Scientist: The target is a DUF2630 family protein from Amycolatopsis: MGPTSRAITDRLATLLDEEHDLRTRALHHGGGLSDTEQARLRKLEDELDAVMRLLEQRRALSVFDDNDGAAPADEN

The starting binder is an antibody Fv: VH: QVQLQESGPGLVKPSQTLSLTCSFSGFSLSTRRYGVGWIRQPSGKGLEWLAHIWSGDLKSYNPSLKSRLTISKDTSKNQVSLKITSVTAADTAVYFCARIGILGDHLDSWGQGTLVTVSS VL: DIQMTQSTSSLSASVGDRVTITCRASQSVSDDLNWYQQKPGKAVKLLIYWANNLESGVPSRFSGSGSGTDYTLTISSLQQEDFATYFCQQGYQNPLTFGQGTKLEIK

Backbone model:
């Protein structure tokens, strides 16, 4: 069994839920997030981007087992 | 609420580049949760995944076609484009765009498709 | 590439019947298996995701089951509007791949 994509998607779901919670709190209070919450949201966005990239790289490993996948080679 | 619509040339001559546009509403590529993918279906045949794109220009291509495919997005216009170079009769198909969720790799909303015929 | 096989290309049944459609993967896809309905002239519709989760707005007569390499779509009481072609798709690894389809014809 290959649970690796499940572990990555479980982590991604957790991060997306936290992002949703923080953005919802910002809307409720009108004044926005605390400094600590704003810092967390910025870090969370970076974590989300990294996890999404990892997920697509894992899914691209089907035939060639290339951790860099197709996406890094195409960016330039 | 979520809607996608394909736009394409209908007829393309062999060796030319096929350009397709997906226009969508009800979601945005500014969110990390969703992307847009392209799928084609030759007449009387099965579905073939071509590519998908997420926020931040994260892309994936079908390896068997990668050298001929380019996917791109215009987030402000809610559009995704696909180019296929050096087309042959084997590229004749109905082309679909669809929304894909980052968590599940399932295509939860599809356009109605556009027929592209490659003929001299 | 993971090959998806739907061994039955065409199936006839009557309104009210219980229908099962099968899908086999060339390797385990760890429940990352989705089912779609295609009708002529209409957009393709997602029915089931992750083997057994019913998509919002899909009638409860549709259900999915299976694990590993073998998956099934079940329609518990066939309705006239269920005449369509049904596809499975694995999302476990790229390229995403589809079964060849099973055309359900209503007698």
């Amino acid at each position: 069994m290959g649970p690796t994509s499940r572990a990555i998607t479980d982590r991604l779901a957790t991060l997306l839920d936290e992002e949703h919670d923080l953005r919802t709190r910002a809307l409720h209070h009108g004044g926005g997030l605390s400094d600590t919450e704003q810092a967390r949201l910025r870090k969370l966005e970076d974590e989300l981007d990294a996890v999404m990239r990892l997920l697509e790289q894992r899914r691209a490993l089907s035939v060639f087992d290339d951790n860099d996948g197709a996406a890094p080679a195409d960016e330039n | 609420q979520v809607q996608l619509q394909e736009s394409g040339p209908g007829l393309v001559k062999p060796s030319q580049t096929l350009s397709l546009t997906c226009s969508f509403s009800g979601f945005s590529l500014s969110t990390r949760r969703y992307g847009v993918g392209w799928i084609r279906q030759p007449s009387g045949k099965g579905l073939e995944w071509l590519a998908h794109i997420w926020s931040g220009d994260l892309k994936s291509y079908n390896p068997s076609l990668k050298s001929r495919l380019t996917i791109s997005k215009d987030t402000s216009k809610n559009q995704v484009s696909l180019k296929i170079t050096s087309v042959t009769a084997a590229d004749t198909a109905v082309y679909f765009c669809a929304r894909i969720g980052i968590l599940g790799d399932h295509l939860d909303s599809w356009g109605q498709g556009t027929l592209v015929t490659v003929s001299s | 590439d993971i090959q998806m096989t739907q061994s039955t290309s065409s199936l006839s049944a009557s309104v009210g019947d219980r229908v099962t459609i099968t899908c086999r993967a060339s390797q385990s896809v760890s429940d990352d298996l989705n089912w779609y309905q295609q009708k002529p002239g209409k957009a393709v519709k997602l029915l089931i995701y992750w083997a057994n989760n019913l998509e919002s707005g899909v009638p409860s007569r549709f259900s999915g089951s299976g694990s590993g390499t073998d998956y099934t779509l079940t329609i518990s009481s066939l309705q006239q509007e269920d005449f369509a072609t049904y596809f499975c798709q694995q999302g476990y690894q790229n390229p995403l791949t589809f079964g060849q389809g099973t055309k359900l014809e209503i007698k």

Where is the site?

Colleague: It lies on target helices, from Ser5 to Arg23 and from Glu45 to Val63, and mixes hydrophobic residues such as Leu12, Leu16 and Met52 with many charged ones. All structures and outcomes here are computed, not measured. Numbering runs sequentially along each chain, without an antibody scheme.

Scientist: The starting design is our reference, and it has no reliable pose from which to read contacts. Is binding gained or reduced with heavy Arg33 to Ser, heavy Ser55 to Asp, light Gly91 to Arg and light Tyr92 to Phe?

Colleague: Reduced, in the prediction, so none is kept. This candidate has no dependable pose either, and no single edit can be blamed.

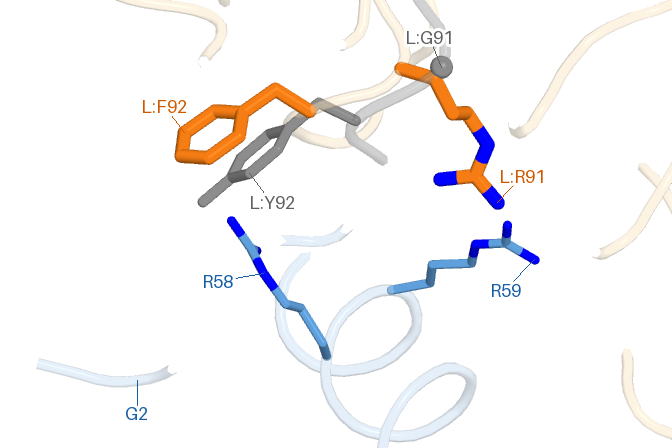
Light Tyr92 to Phe and Gly91 to Arg near target Arg58 and Arg59, with old side chains gray, new ones orange and target residues blue. These views use one predicted model apiece and draw its polar contacts as dashes; some don't hold up in repeat predictions, and the text doesn't count them.

Scientist: Suppose light Asn94 to Leu, in CDR-L3, were present alone. Would the antibody become a poorer binder?

Colleague: Yes, a poorer one is predicted, and the reference stays. Its placement remains uncertain, so contacts offer no explanation.

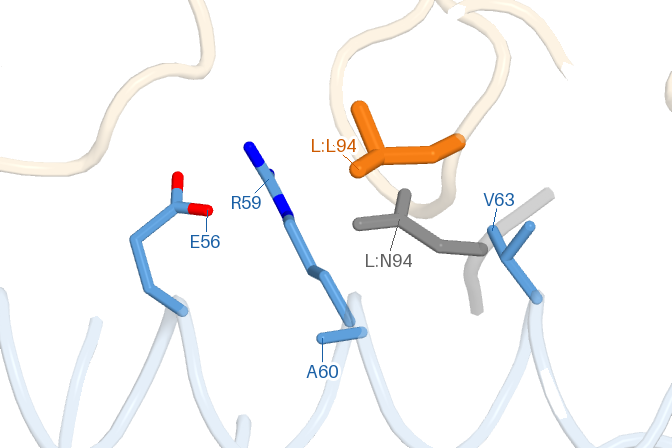
Light Asn94 to Leu with target Glu56, Arg59, Ala60 and Val63.

Scientist: Would I regret ordering heavy Ile102 to Asp, in CDR-H3, with light Pro95 to Gln?

Colleague: Probably; computed binding gets worse, still without a settled pose, and both are dropped. Charging a hydrophobic position or loosening a loop by removing proline might be responsible.

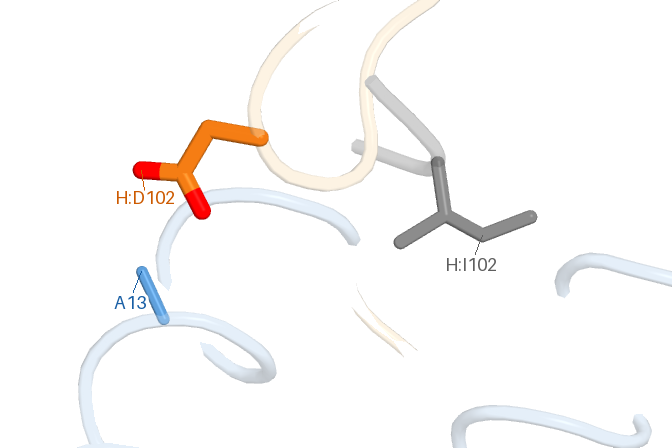
Heavy Ile102 to Asp near target Ala13, with the old binder laid onto the new pose.

Scientist: Take heavy Leu58 to Ile with light Asp32 to Asn, Gln93 to Tyr and Asn94 to Tyr. Is that predicted to strengthen or weaken binding?

Colleague: Predicted to weaken it, so the reference holds. The light chain loses a charge and gains aromatic bulk, but there is no trustworthy pose to say what matters.

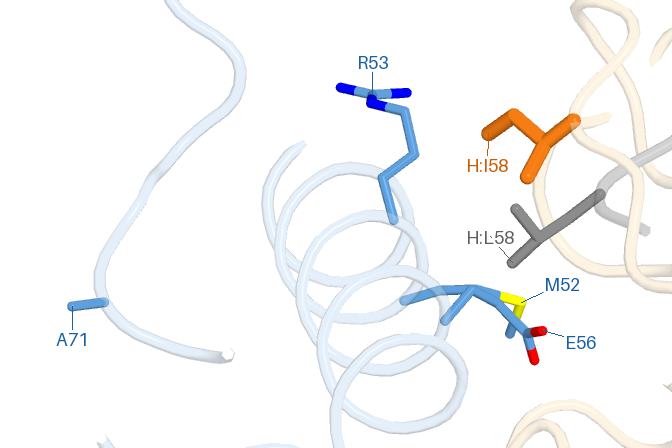
Heavy Leu58 to Ile with target Met52, Arg53 and Glu56.

Scientist: Is it neutral to combine heavy Arg32 to Lys, Arg33 to Ser and Tyr61 to Arg with light Asp31 to Gly?

Colleague: No, it's predicted to be detrimental, with the pose unresolved, and nothing carries forward. Both candidates removing heavy Arg33 fare worse, though neither isolates it.

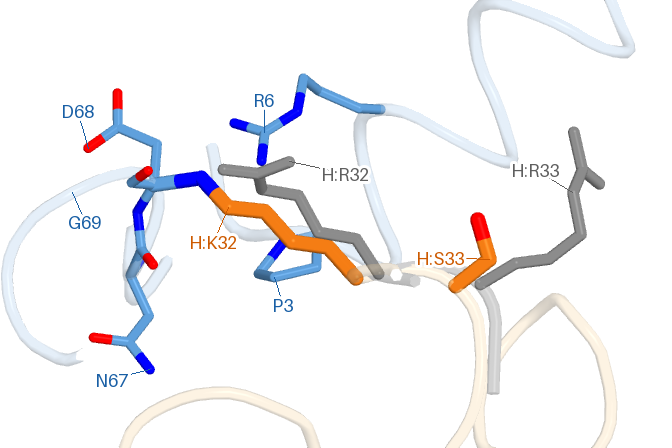
Heavy Arg32 to Lys and Arg33 to Ser near target Pro3, Arg6 and Asp68, with the old binder laid onto the new pose.

Scientist: Is binding gained or reduced with light Ser30 to Asp and Asp32 to Glu, both in CDR-L1?

Colleague: Gained, by prediction, and this becomes the reference. A credible pose appears: light Glu32 forms a salt bridge with target Arg59 and a hydrogen bond to target Ser5, while light Asp30 grazes target Arg6. Acids plausibly suit this basic patch, and glutamate reaches farther than aspartate, but the credit belongs to the pair.

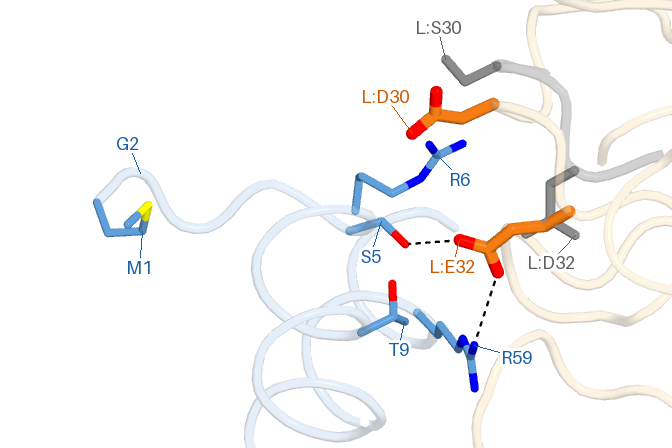
Light Asp32 to Glu and Ser30 to Asp with target Ser5, Arg6 and Arg59.

Scientist: Heavy Ile102 now rests against target Leu12 and Leu55, with a backbone hydrogen bond to Arg59, and light Gln93 lies against target Ser62. Suppose we had heavy Ile102 to Tyr and light Gln93 to Trp. A poorer binder?

Colleague: Yes, a far poorer one is predicted, and the pose becomes uncertain again. Both are discarded. Either ring may be too bulky for its place.

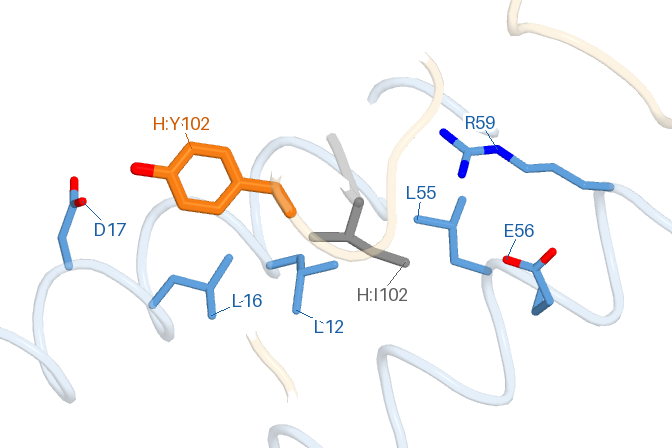
Heavy Ile102 to Tyr near target Leu12, Leu55 and Arg59, with the candidate laid onto the earlier pose.

Scientist: Would I regret ordering just light Gln93 to Met, at that contact with target Ser62?

Colleague: No, it improves predicted binding and joins the reference. The methionine only brushes target Arg59 and Leu61, so the contacts don't really explain the gain.

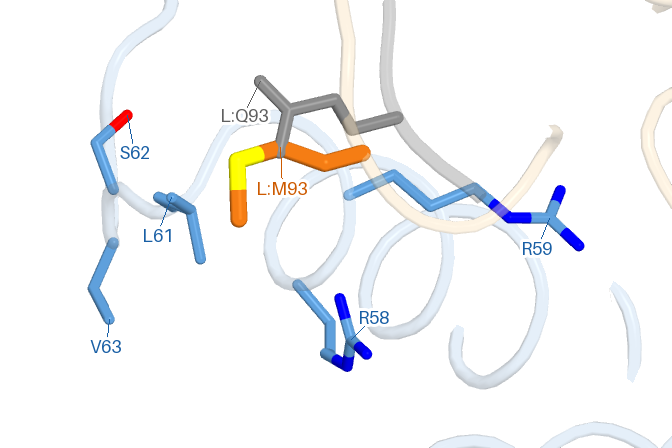
Light Gln93 to Met with target Arg59, Leu61 and Ser62.

Scientist: Heavy Asp57, in CDR-H2, has no lasting target contact. Should heavy Asp57 to Val strengthen or weaken binding?

Colleague: It's predicted to weaken it, so aspartate stays. Valine makes no lasting contact either, but the pose moves. Light Glu32 gains a salt bridge to target Arg58, while heavy Arg32 loses its packing with target Glu45, heavy Trp54 its packing with target Met52, and heavy His52 its hydrogen bond to target Glu56. The aspartate may support the loop indirectly.

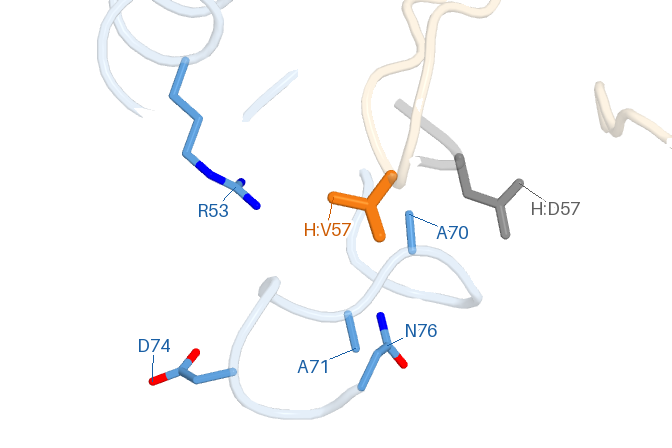
Heavy Asp57 to Val with target Arg53, Ala70 and Asp74.

Scientist: Light Asn52, in CDR-L2, also lacks a consistent partner. Is light Asn52 to Ser neutral?

Colleague: Yes, neutral as modelled, and it isn't adopted. Serine doesn't engage the target either, which may be why, although light Tyr92 loses its packing and backbone hydrogen bond with target Arg58.

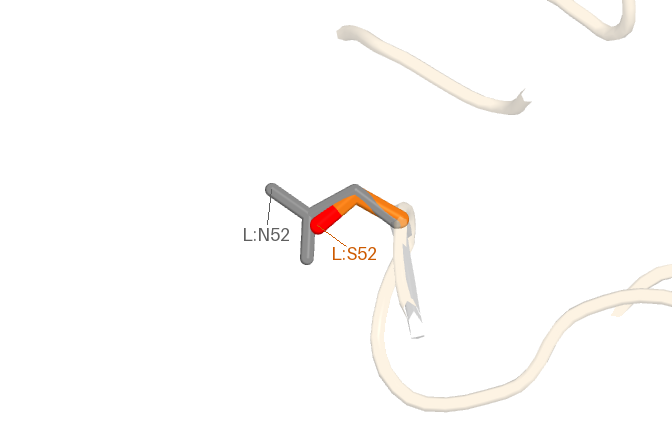
Light Asn52 to Ser, with no target residue near enough to draw.

Scientist: Heavy Trp54 lies against target Met52 and Glu56 and hydrogen-bonds to the latter. Light Asn94 touches target Arg59, and their backbones hydrogen-bond. Is binding gained or reduced with heavy Trp54 to Arg and light Asn94 to Phe?

Colleague: Reduced, computationally; neither is kept. Heavy Arg54 retains only target Met52, while light Phe94 keeps the old contacts and adds target Glu56 and Ala60. The pose shifts: light Asp30 and Glu32 gain polar contacts, but heavy Arg33 loses its salt bridge to target Asp17, and heavy Ile102 trades target Leu12 for Leu16 and loses its bond to Arg59. Those losses may outweigh the gains.

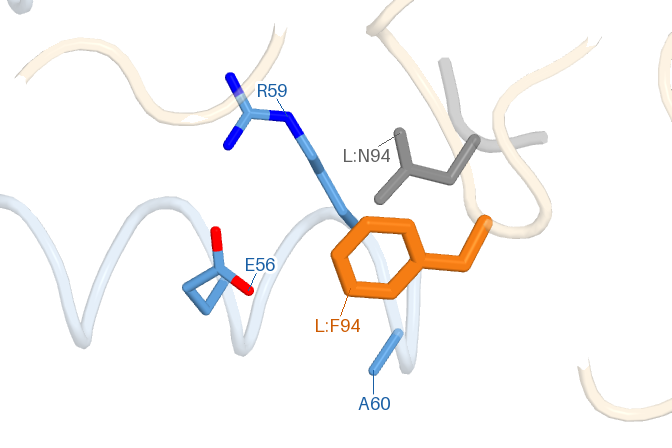
Light Asn94 to Phe with target Glu56, Arg59 and Ala60.

Scientist: Heavy Asp105, in CDR-H3, forms a salt bridge with target Arg59 and sits near target Glu56. Suppose heavy Asp105 to Ala came with light Asn94 to Leu, beside the same arginine. Would binding be poorer?

Colleague: No, it's predicted to be far better, making this the reference. Heavy Ala105 just skims target Arg59. Light Leu94 keeps the backbone bond and nestles against target Arg59 and Ala60. Heavy His52 gains packing with target Glu56, while heavy Trp54 loses target Met52. Relieving repulsion from target Glu56 may be worth more than the salt bridge. Leucine alone hurt the starting design, but its share in this background is unknown.

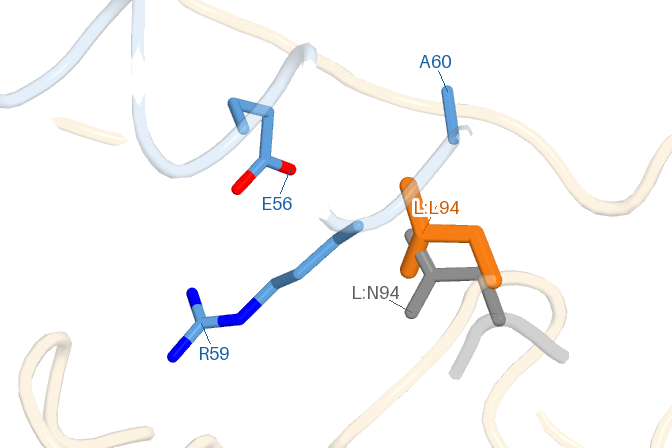
Light Asn94 to Leu with target Glu56, Arg59 and Ala60.

Scientist: Light Met93 now grazes target Arg58 and Arg59. Would I regret ordering light Met93 to Ala?

Colleague: Not really; expected binding is about the same, and the reference keeps methionine. Alanine still brushes target Arg59, suggesting the long side chain adds little.

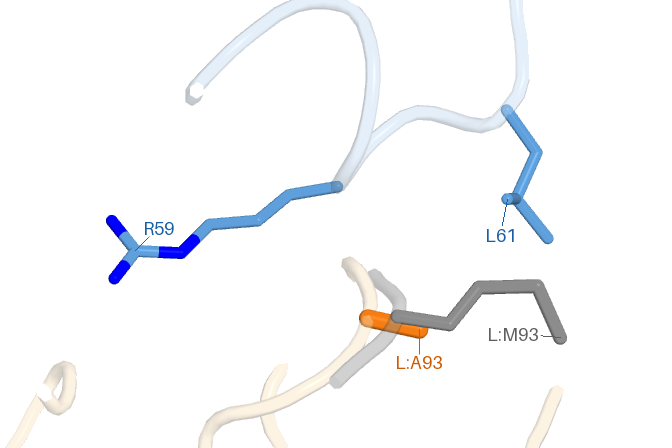
Light Met93 to Ala with target Arg59 and Leu61.

Scientist: Heavy Leu58, in CDR-H2, lies across target Met52, Arg53 and Glu56. Is heavy Leu58 to His predicted to strengthen or weaken binding?

Colleague: Predicted to weaken it greatly, so leucine stays. Histidine keeps only target Glu56, and heavy His52 loses its packing there. A polar ring probably fits the methionine and the neighbouring carbon stems less well than leucine does.

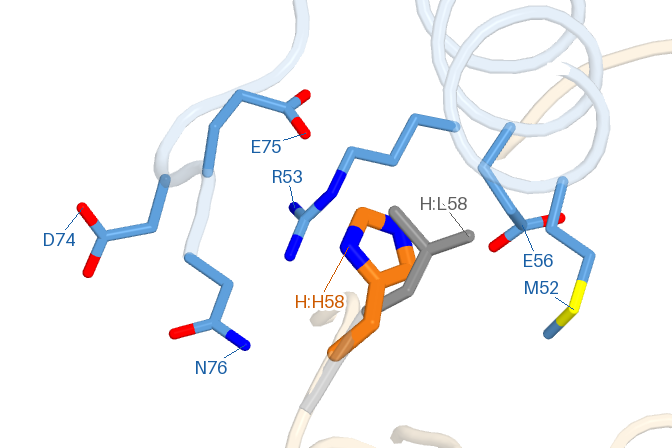
Heavy Leu58 to His with target Met52, Arg53 and Glu56.

Scientist: Consider heavy Arg32 to His and Trp54 to Tyr, with light Val29 to Ile and Met93 to Ala. Heavy Arg32 forms salt bridges with target Glu19 and Asp49, touches Glu45, Leu48 and Met52, and sits near Arg23. Heavy Trp54 bonds to target Glu56, and the light positions make little or no contact. Is the combination neutral?

Colleague: No, it's predicted to be beneficial and becomes the reference. Heavy His32 keeps the packing and hydrogen-bonds to both acids. Heavy Ser30 and Thr31 now engage target Arg23, perhaps because repulsion between the arginines is gone. Heavy Tyr54 rests on target Met52, and heavy Ile102 gains packing with target Glu56 as heavy His52 loses it. The light edits still make little or no contact. No edit can be credited alone.

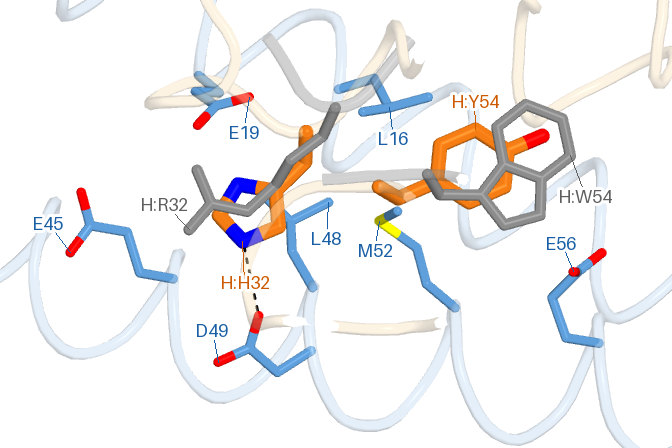
Heavy Arg32 to His and Trp54 to Tyr with target Glu19, Asp49, Met52 and Glu56.

Scientist: Heavy Gly56 makes a backbone hydrogen bond to target Arg53. Is binding gained or reduced with heavy Gly56 to Asp?

Colleague: Sharply reduced, in the prediction, so glycine stays. Aspartate keeps that bond and adds packing and a salt bridge with target Arg53. Heavy Arg33 and His52 gain contacts too, but heavy Ser30 and Thr31 lose target Arg23, and heavy His32 loses its backbone bond to target Glu19. Glycine may permit a loop shape that keeps neighbouring CDR-H1 seated.

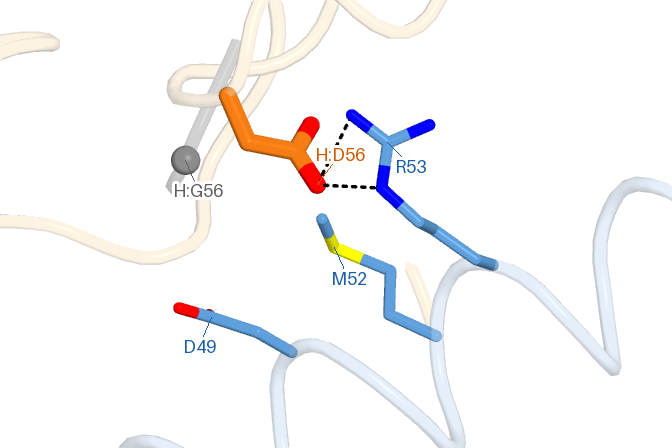
Heavy Gly56 to Asp with target Asp49, Met52 and Arg53.

Scientist: Which design comes out best overall?

Colleague: The one carrying heavy His32, Tyr54 and Ala105 with light Ile29, Asp30, Glu32, Ala93 and Leu94. It has a confidently modelled interface and is predicted to bind far better than the start: VH: QVQLQESGPGLVKPSQTLSLTCSFSGFSLSTHRYGVGWIRQPSGKGLEWLAHIYSGDLKSYNPSLKSRLTISKDTSKNQVSLKITSVTAADTAVYFCARIGILGAHLDSWGQGTLVTVSS VL: DIQMTQSTSSLSASVGDRVTITCRASQSIDDELNWYQQKPGKAVKLLIYWANNLESGVPSRFSGSGSGTDYTLTISSLQQEDFATYFCQQGYALPLTFGQGTKLEIK

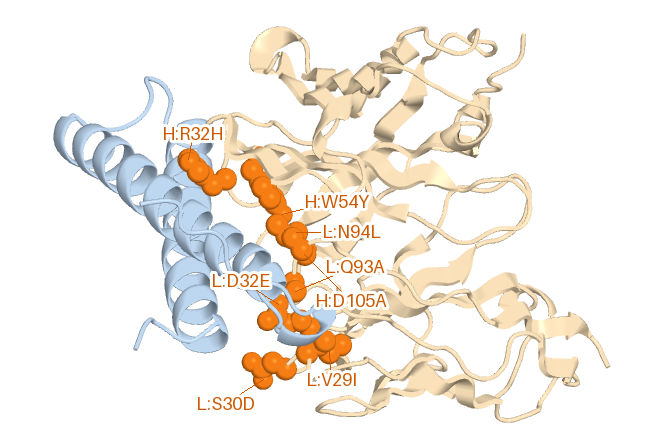
The final complex, with the target pale blue, the binder pale orange and side chains that differ from the start as orange spheres.

Scientist: What does this target want from a binder?

Colleague: The predictions favor an aliphatic centre: heavy Leu58 over target Met52, and heavy Ile102 and Leu103 across target Leu12, Leu16 and Leu55. Target Arg59 is held by acidic light Glu32 and by backbone bonds from CDR-H3 and CDR-L3, with light Leu94 alongside. Around these, light Asp30 pairs with target Arg6, heavy Arg33 with target Asp17, heavy His32 with target Glu19 and Asp49, and heavy His52 and Ser60 with target Glu56.

They favor keeping heavy Gly56, Asp57 and Leu58, each supported by a lone edit. Less certainly, since those edits came in groups, they favor avoiding large rings at heavy 102 and light 93, and like charges beside target Glu56 and Arg23. They also favor preserving the fit of neighbouring loops over adding a salt bridge that disturbs it.